# An antibody Fv against a Streptomyces AraC family regulator

A loop tyrosine, met by several heavy-chain side chains at once, was the most distinctive residue of this site on an AraC family transcriptional regulator from Streptomyces. Beside it, strands presented a histidine, arginines and a glutamate.

Target sequence: MSTLPLTDLSVPLRALRLIGSEFAYLPAPSVSVTPVYPDRLELLFHGDGFAAFEVWREVLKLPAEGVVHRVQSSGSIGVLIVHGAFAGAEIRLVGFAPVLYPEPVGLGAGAPA

Starting Fv: VH: QVQLVQSGAEVKKPGASVKVSCKAFGYTFTNTYIHWVRQAPGQGLEWVGWIDPGDGDIRYAQKFQGRVTMTRDTSISTAYMELSRLRSDDTAVYYCARRRHGRGRQFDSWGQGTMVTVSS VL: DIQMTQSPSSVSASVGDRVTIACQASQYIDNRVNWYQQRPGKAPQLLIYKASNLHSGVPSRFSGSGSGTDFTLTINSLQPEDFATYYCQQVFSAPYTFGGGTKLEIK

Predicted structure:
């Protein structure tokens, strides 16, 4: 219906600022803050594996048993998702990385580049 | 008029599973979270988890991780909670509740509840 | 997990009385507290959100206050329909835990 005022996004923005101040050594994420989810700080990592995702998950103390694994419809990209909280914000932490050895029996992995 | 209508009471034996439904009326189903909360007879309220019907994202309380599955069917505006490997202390009324994506994080509409009784 | 300690567990009061119910969080939760009323055999109904905001349609005799760890629900001039159980809930961090409840009974 009506859009939210900008001040309603202050919670995730402040949380990001606090993380940046306290944990400046962490690998930089792609960041999303949106009026559709006004309390959410979304942190995205793309790479060859999930190392950045795991470092952030451990630092933010998000439990491993809460991690959800999905595969994108292409079959070639794995996605890890975990939800948590920091400084009043709802955290959504997302990692994207190639699936190691996607395995269709009989099709082989030898598709040329 | 916003309304959440849940499936009827269930009686189950230990070790079985139960699937409770929650059908939403009067609002855009994919624009809110659906939370599940249970209440054992004579006891307080216990949060089970949530689903975002828009993309199917879920969060479960650690206590239920591995035993609960939350799903939805957006074509009929219905959320589901399935609890497996039931035990007697799972006997409770199970509520669904709407939480808008908005600022207050309030559960502003609740289903009528579904009694699940687990007994041998 | 954040524990919500609610007190008293029960209170007896008369129509017209003023009642105050307390809720204490085990850690800082800003103003992320909701209050609910539950009548016997019914689902909870939202009264207050963000510690002090009255939900639409809730009578003005209900009010909430607090921030940080200490919160209160106040009912001014009790009415017959107010005899129910009341719950606080933190919504700062999942799991979104509830207080143990306060049963408000007719004296």
């Amino acid at each position: 219906m009506s859009t939210l005022p900008l001040t309603d996004l202050s919670v995730p923005l402040r949380a990001l600022r606090l993380i940046g101040s306290e944990f400046a050594y962490l690998p930089a994420p792609s960041v999303s803050v949106t009026p559709v989810y006004p309390d959410r700080l979304e942190l995205l990592f793309h790479g060859d594996g999930f190392a950045a995702f795991e470092v952030w998950r451990e630092v933010l103390k998000l439990p491993a048993e809460g991690v959800v694994h999905r595969v994108q419809s292409s079959g070639s990209i794995g996605v890890l998702i975990v939800h948590g909280a920091f400084a009043g914000a709802e955290i959504r932490l997302v990692g994207f990385a190639p699936v190691l050895y996607p395995e269709p029996v009989g099709l082989g992995a030898g598709a040329p580049a | 008029q916003v309304q959440l209508v849940q499936s009827g009471a269930e009686v189950k034996k230990p070790g079985a599973s139960v699937k409770v439904s929650c059908k939403a009326f009067g609002y855009t189903f994919t624009n809110t979270y659906i939370h599940w909360v249970r209440q054992a007879p004579g006891q307080g309220l216990e949060w089970v988890g949530w689903i975002d019907p828009g993309d199917g994202d879920i969060r479960y309380a650690q206590k239920f991780q591995g035993r609960v599955t939350m799903t939805r069917d957006t074509s009929i505006s219905t959320a589901y909670m399935e609890l497996s490997r039931l035990r007697s202390d799972d006997t409770a009324v199970y509520y669904c509740a709407r939480r808008r994506h908005g600022r207050g994080r309030q559960f502003d509409s609740w289903g009528q509840g579904t009694m699940v009784t687990v007994s041998s | 997990d954040i524990q919500m300690t609610q007190s008293p567990s029960s209170v007896s009061a008369s129509v017209g009385d003023r009642v105050t119910i307390a809720c204490q969080a085990s850690q800082y939760i800003d103003n992320r507290v909701n209050w609910y009323q539950q009548r016997p055999g019914k689902a909870p109904q939202l009264l207050i959100y963000k510690a002090s905001n009255l939900h639409s349609g809730v009578p003005s005799r209900f009010s909430g206050s607090g921030s940080g760890t200490d919160f209160t629900l106040t009912i001014n001039s009790l009415q017959p329909e107010d005899f129910a159980t009341y719950y606080c809930q933190q919504v700062f961090s999942a799991p979104y835990t509830f207080g143990g409840g306060t049963k408000l009974e007719i004296k």

Binding was never measured, and all structures and outcomes described here came from computational prediction. Binder residues are marked HC (heavy chain) or LC (light chain), and unmarked residues belong to the target. Numbering runs sequentially along each chain and follows no antibody scheme.

At the start, HC Y33, HC D52 and HC H101 surrounded target Y37, while HC W50 and HC R59 lay against H83. HC D57 paired with R70 and R92, and binder arginines engaged D8, D39 and E90. Each mutant was made from and compared with the best design so far, called the reference.

## HC G102→R

This swap was predicted to be deleterious. The CDR-H3 glycine had only grazed P38 and D39, and the arginine mutant could not be placed reliably, leaving the cause unclear.

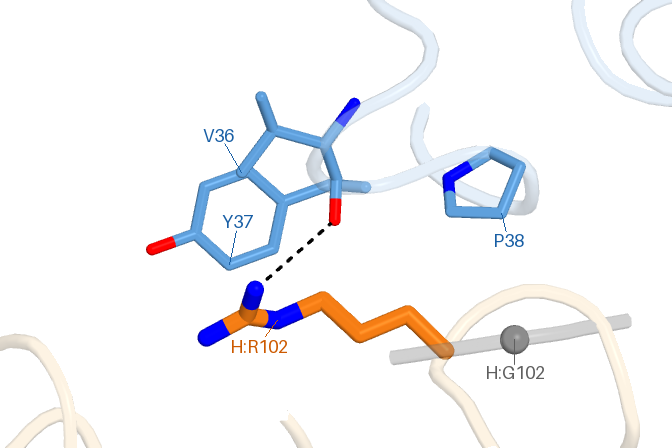
HC G102→R near target V36, Y37 and P38, with the old side chain gray, the new one orange and target residues blue. Here and below, any dashes link polar atoms that lie close in one sampled model; only those that persist from model to model count as bonds in the text.

## HC I58→G

The mutant scored below the reference. In CDR-H2, the isoleucine had lightly touched V68 and H83. Glycine gave no dependable pose, perhaps because it removed hydrophobic support and loosened the backbone.

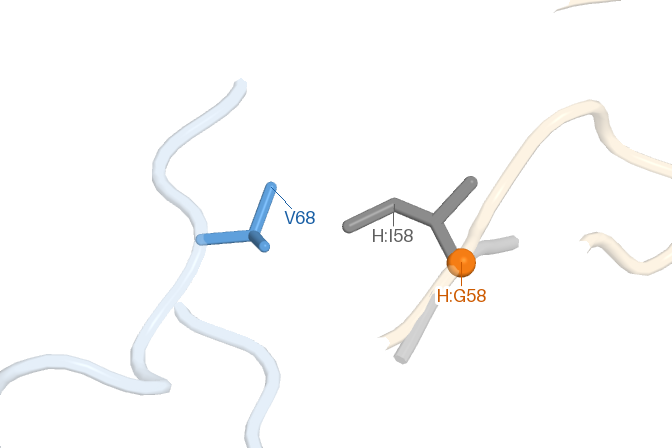
HC I58→G, overlaid on the reference pose, beside target V68.

## HC D52→W + HC D55→I + HC G102→F

Together, these swaps were predicted to weaken binding. HC D52 had hydrogen-bonded to Y37, whereas HC D55 and HC G102 had made only marginal contacts. Hydrophobic bulk may have suited these partly polar surroundings poorly, but the pose was uncertain and no swap could be singled out.

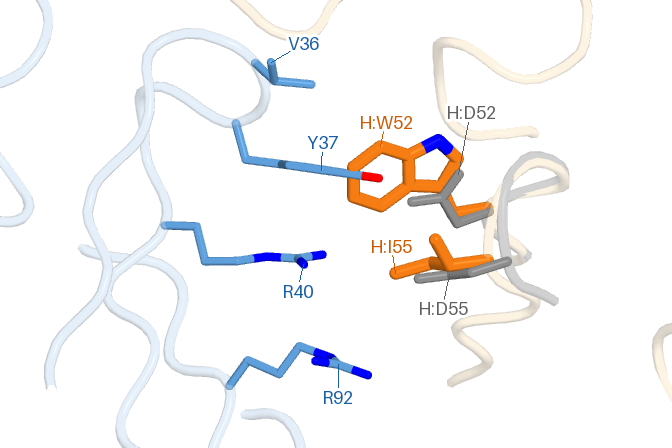
HC D52→W + HC D55→I, overlaid on the reference pose, with target V36, Y37, R40 and R92.

## HC Y33→F + HC H101→L + HC R103→K

This combination scored below the reference. HC Y33 had hydrogen-bonded to R40 and HC H101 to the V36 backbone, while HC R103 had paired with D8. Lysine kept the charge, but phenylalanine and leucine lack hydrogen-bonding side chains. No reliable pose showed which change mattered.

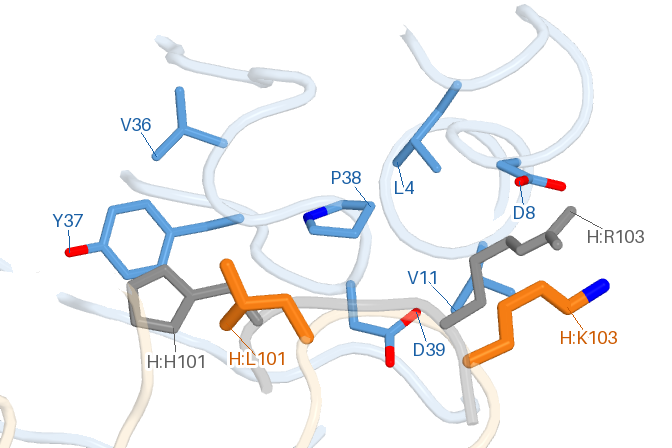
HC R103→K + HC H101→L, overlaid on the reference pose, near target D8, V36 and Y37.

## HC I58→T

Threonine was predicted to be deleterious here. It branches like isoleucine but is smaller and polar, plausibly a poorer neighbour for V68, although its own contacts remained unresolved.

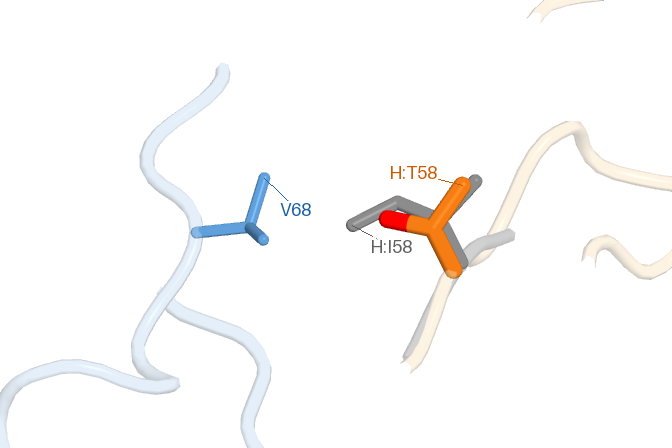
HC I58→T beside target V68.

## HC H101→L

With this swap alone, the Fv was predicted to bind more weakly. Histidine had rested on Y37 and bonded to the V36 backbone. The mutant had no settled pose, suggesting that leucine could not stand in for the flat, polar ring.

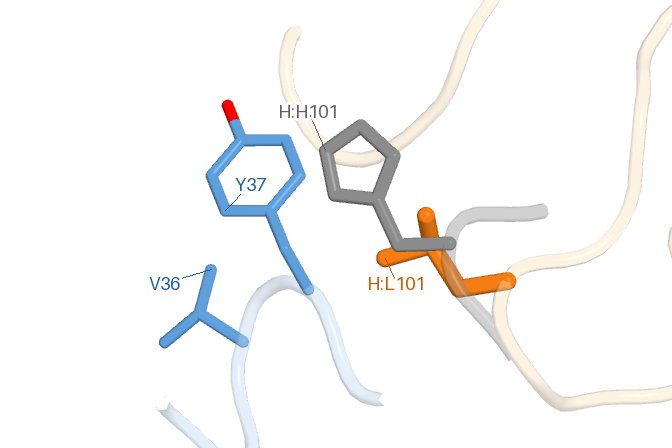
HC H101→L, overlaid on the reference pose, with target V36 and Y37.

## HC D57→E + HC R99→L

The pair scored below the reference. HC D57 had engaged R70, R92 and H83, and HC R99 had formed a salt bridge with E90. Either lengthening the acid or removing the positive charge could have upset this pairing; the modelled complex was too uncertain to tell.

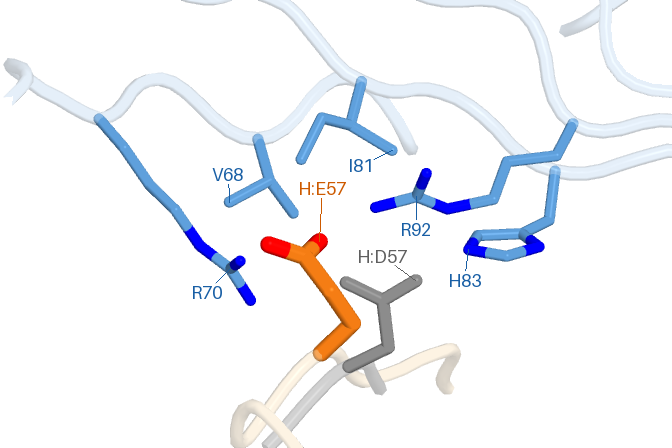
HC D57→E, overlaid on the reference pose, near target R70, H83 and R92.

## LC S93→F

Weaker binding was predicted for this CDR-L3 mutant. Serine had just reached A85. A phenyl ring may have been too bulky there, though no trustworthy pose emerged to show it.

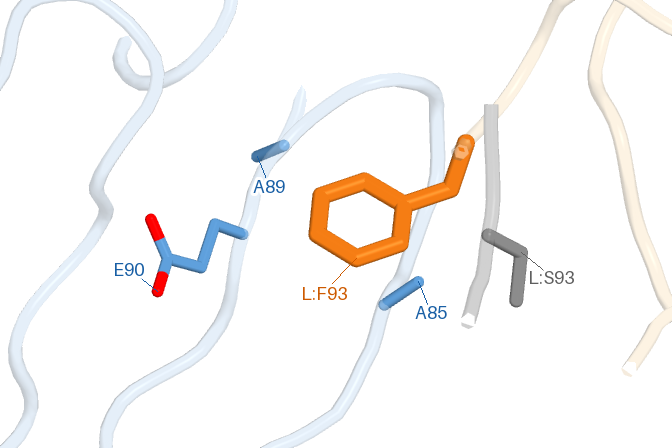
LC S93→F with target A85, A89 and E90.

## LC F92→Y

This swap was predicted to be beneficial, and the mutant became the reference. Phenylalanine had only brushed A85 and G88, whereas tyrosine packed against G88 and hydrogen-bonded to its backbone. Glycine leaves its backbone accessible, which probably suited the added hydroxyl. Elsewhere, HC Q62 lost its packing against E65.

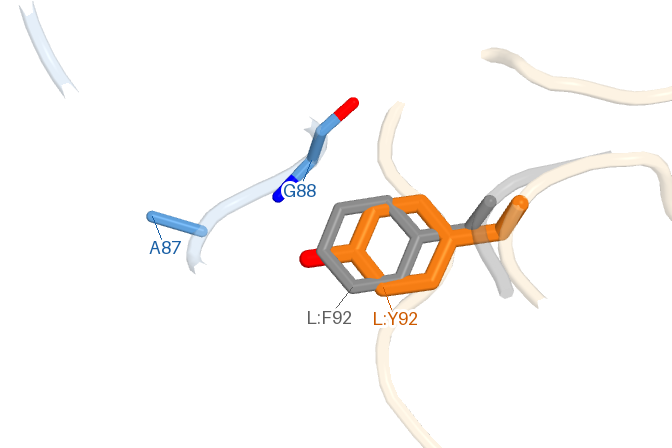
LC F92→Y beside target A87 and G88.

## HC R103→Y

The mutant scored far below the reference. Arginine had formed a salt bridge with D8, which neutral tyrosine cannot reproduce. The lost charge was a plausible cause, but the new contacts could not be established.

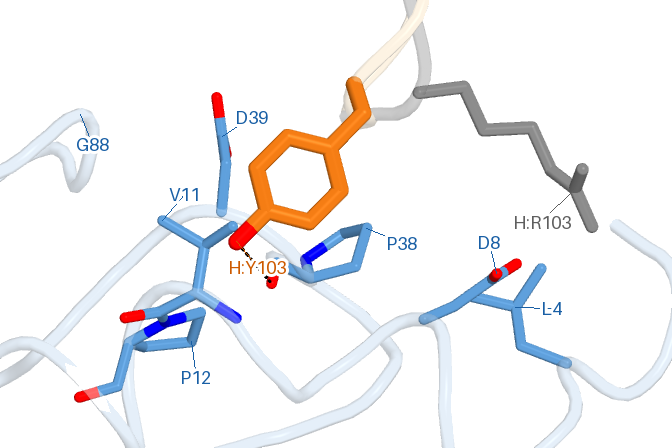
HC R103→Y near target L4, D8, V11 and D39.

## HC G54→N

This mutant was predicted to bind much more tightly and was carried forward. Glycine had made no lasting target contact, but asparagine hydrogen-bonded to Y37. A second polar partner for that tyrosine, alongside HC D52, apparently outweighed the loss of the bond between HC H101 and the V36 backbone.

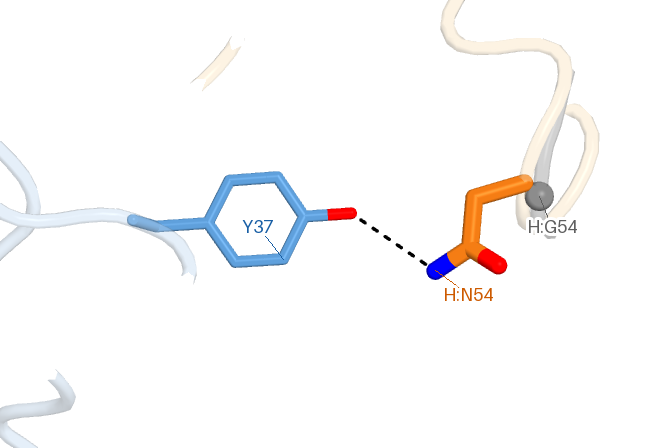
HC G54→N beside target Y37.

## HC I58→V + HC R59→Q + HC R105→F

These swaps were predicted to be strongly deleterious. HC V58 still grazed H83 but no longer V68, and HC Q59 preserved the arginine's contacts with H83. HC F105, however, scarcely reached E90 and gave up both the D39 salt bridge and the G88 backbone bond.

The hydrogen bonds from LC Y92 to G88 and LC Y96 to E90 also disappeared, although LC R32 gained one to G88. The contacts pointed to HC R105→F as the likeliest cause, but no mutant isolated it.

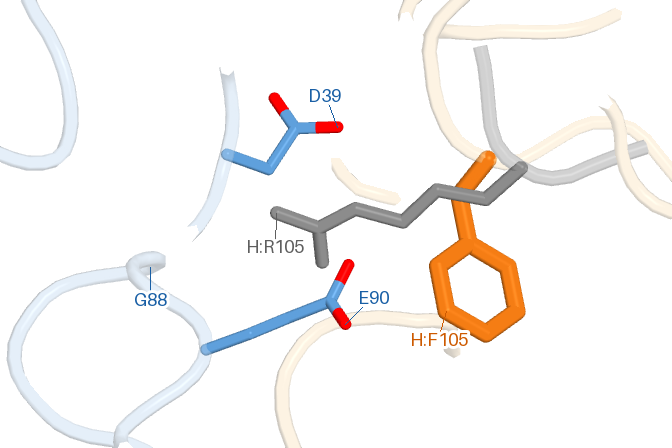
HC R105→F with target D39, G88 and E90.

## HC N31→D + HC R59→N + LC S93→E

The mutant scored above the reference and replaced it. HC position 31 made no steady target contact before or after. HC N59 stayed against H83 without the arginine's backbone bond, and LC E93 packed against A85, which serine had hardly reached. All three swaps made the Fv more negative, so charge or packing could have contributed, and the credit could not be divided.

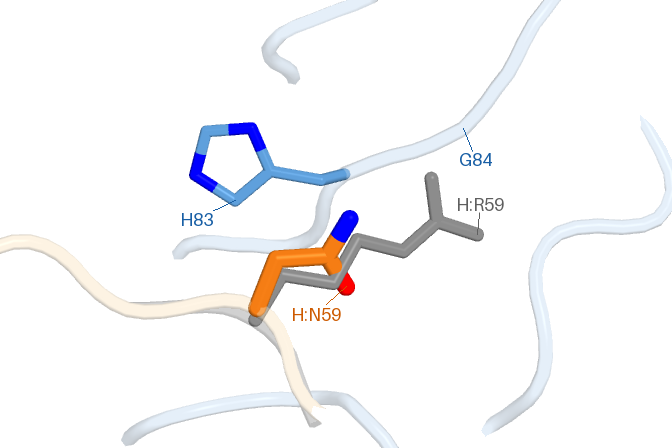
HC R59→N beside target H83 and G84.

## HC G102→R in the updated reference

The swap was again predicted to be deleterious. Where glycine had skimmed P38 and D39, arginine lay against Y37. HC R103 gained packing with P38, but HC H101 lost its packing with Y37 and LC E93 with A85. The arginine may therefore have displaced more useful contacts.

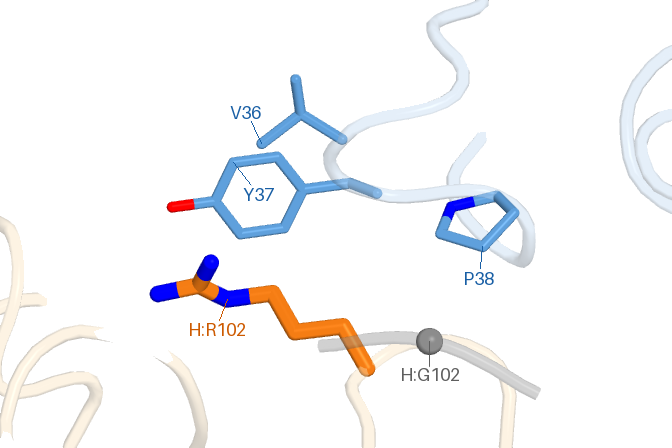
HC G102→R with target V36, Y37 and P38.

## HC I58→W

Much weaker binding was predicted with tryptophan. Both side chains packed against V68, so the contacts did not explain the drop. Taken with glycine and threonine, the result suggested a preference for a medium-sized aliphatic residue.

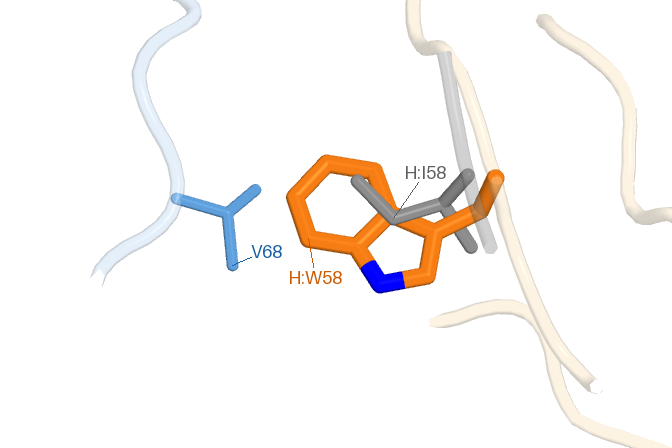
HC I58→W beside target V68.

## HC T32→S + HC G102→R

This pair was predicted to be beneficial, and both swaps were kept. Unlike glycine, HC R102 packed against M1, L4 and V36 and hydrogen-bonded to the backbones of S2 and P35, as suits a long side chain with a polar tip. Salt bridges from HC R103 to D8 and LC R32 to D39 were lost.

Arginine alone had scored below the same reference, so HC T32→S made the difference in this setting. Neither threonine nor serine steadily touched the target, which suggested an indirect effect, perhaps on the position of CDR-H3.

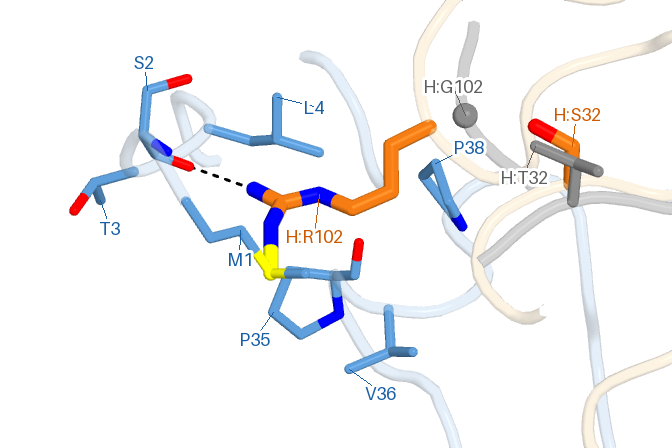
HC G102→R + HC T32→S with target M1, S2, L4, P35 and V36.

## HC D57→L + HC N59→L + LC E93→V

The mutant scored far below the reference. HC D57 had bonded to H83 and R92, HC N59 had rested on H83, and LC E93 on A85. Their hydrophobic replacements yielded no credible pose. Losing the partner of R92 may have been costly, but the three effects were inseparable.

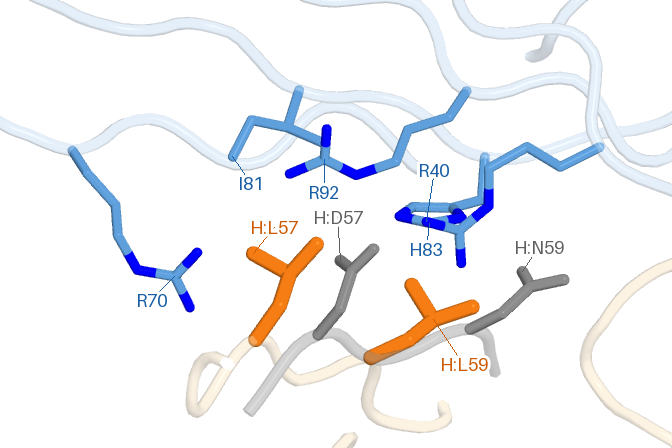
HC D57→L + HC N59→L near target R70, H83 and R92.

## HC R102→V

Valine was predicted to be neutral, and the reference kept its arginine. Packing against P38 replaced the contacts with the target's N-terminus, P35 and V36, while LC R32 regained its salt bridge with D39. The arginine's extensive contacts thus appeared replaceable.

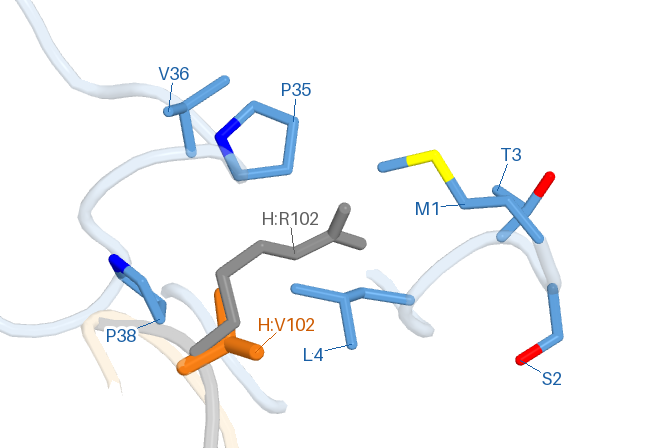
HC R102→V with target M1, S2, L4, P35, V36 and P38.

## The final design and the preferences of the site

The best design carried HC N31→D + HC T32→S + HC G54→N + HC R59→N + HC G102→R + LC F92→Y + LC S93→E. It scored far above the starting Fv, and its interface was confidently predicted.

Final Fv: VH: QVQLVQSGAEVKKPGASVKVSCKAFGYTFTDSYIHWVRQAPGQGLEWVGWIDPNDGDINYAQKFQGRVTMTRDTSISTAYMELSRLRSDDTAVYYCARRRHRRGRQFDSWGQGTMVTVSS VL: DIQMTQSPSSVSASVGDRVTIACQASQYIDNRVNWYQQRPGKAPQLLIYKASNLHSGVPSRFSGSGSGTDFTLTINSLQPEDFATYYCQQVYEAPYTFGGGTKLEIK

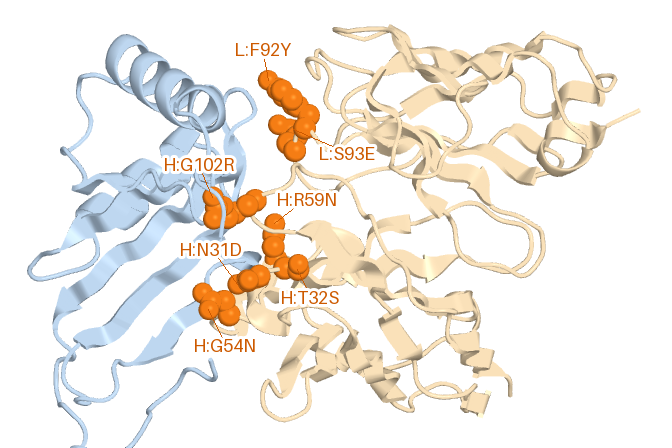
The final complex, with the target pale blue, the binder pale orange and side chains that differ from the start as orange spheres.

The predictions favored enclosing target Y37 with rings at HC Y33 and HC H101 and short hydrogen-bonding groups at HC D52 and HC N54. Along the strands, they favored an acid at HC 57 facing R92, packing from HC W50 and HC N59 against H83, and isoleucine at HC 58 beside V68. The acidic D39 and E90 were matched by HC R99 and HC R105, with tyrosines at LC 92 and LC 96 bonding to G88 and E90, respectively. LC E93 covered A85, and with serine at HC 32, either arginine or valine served at HC 102.

The predictions disfavored markedly shrinking or enlarging HC I58, as well as leucine at HC 101, tyrosine at HC 103 and phenylalanine at LC 93. Most consistently, they went against mutants that traded charged or hydrogen-bonding interface residues for hydrophobic ones.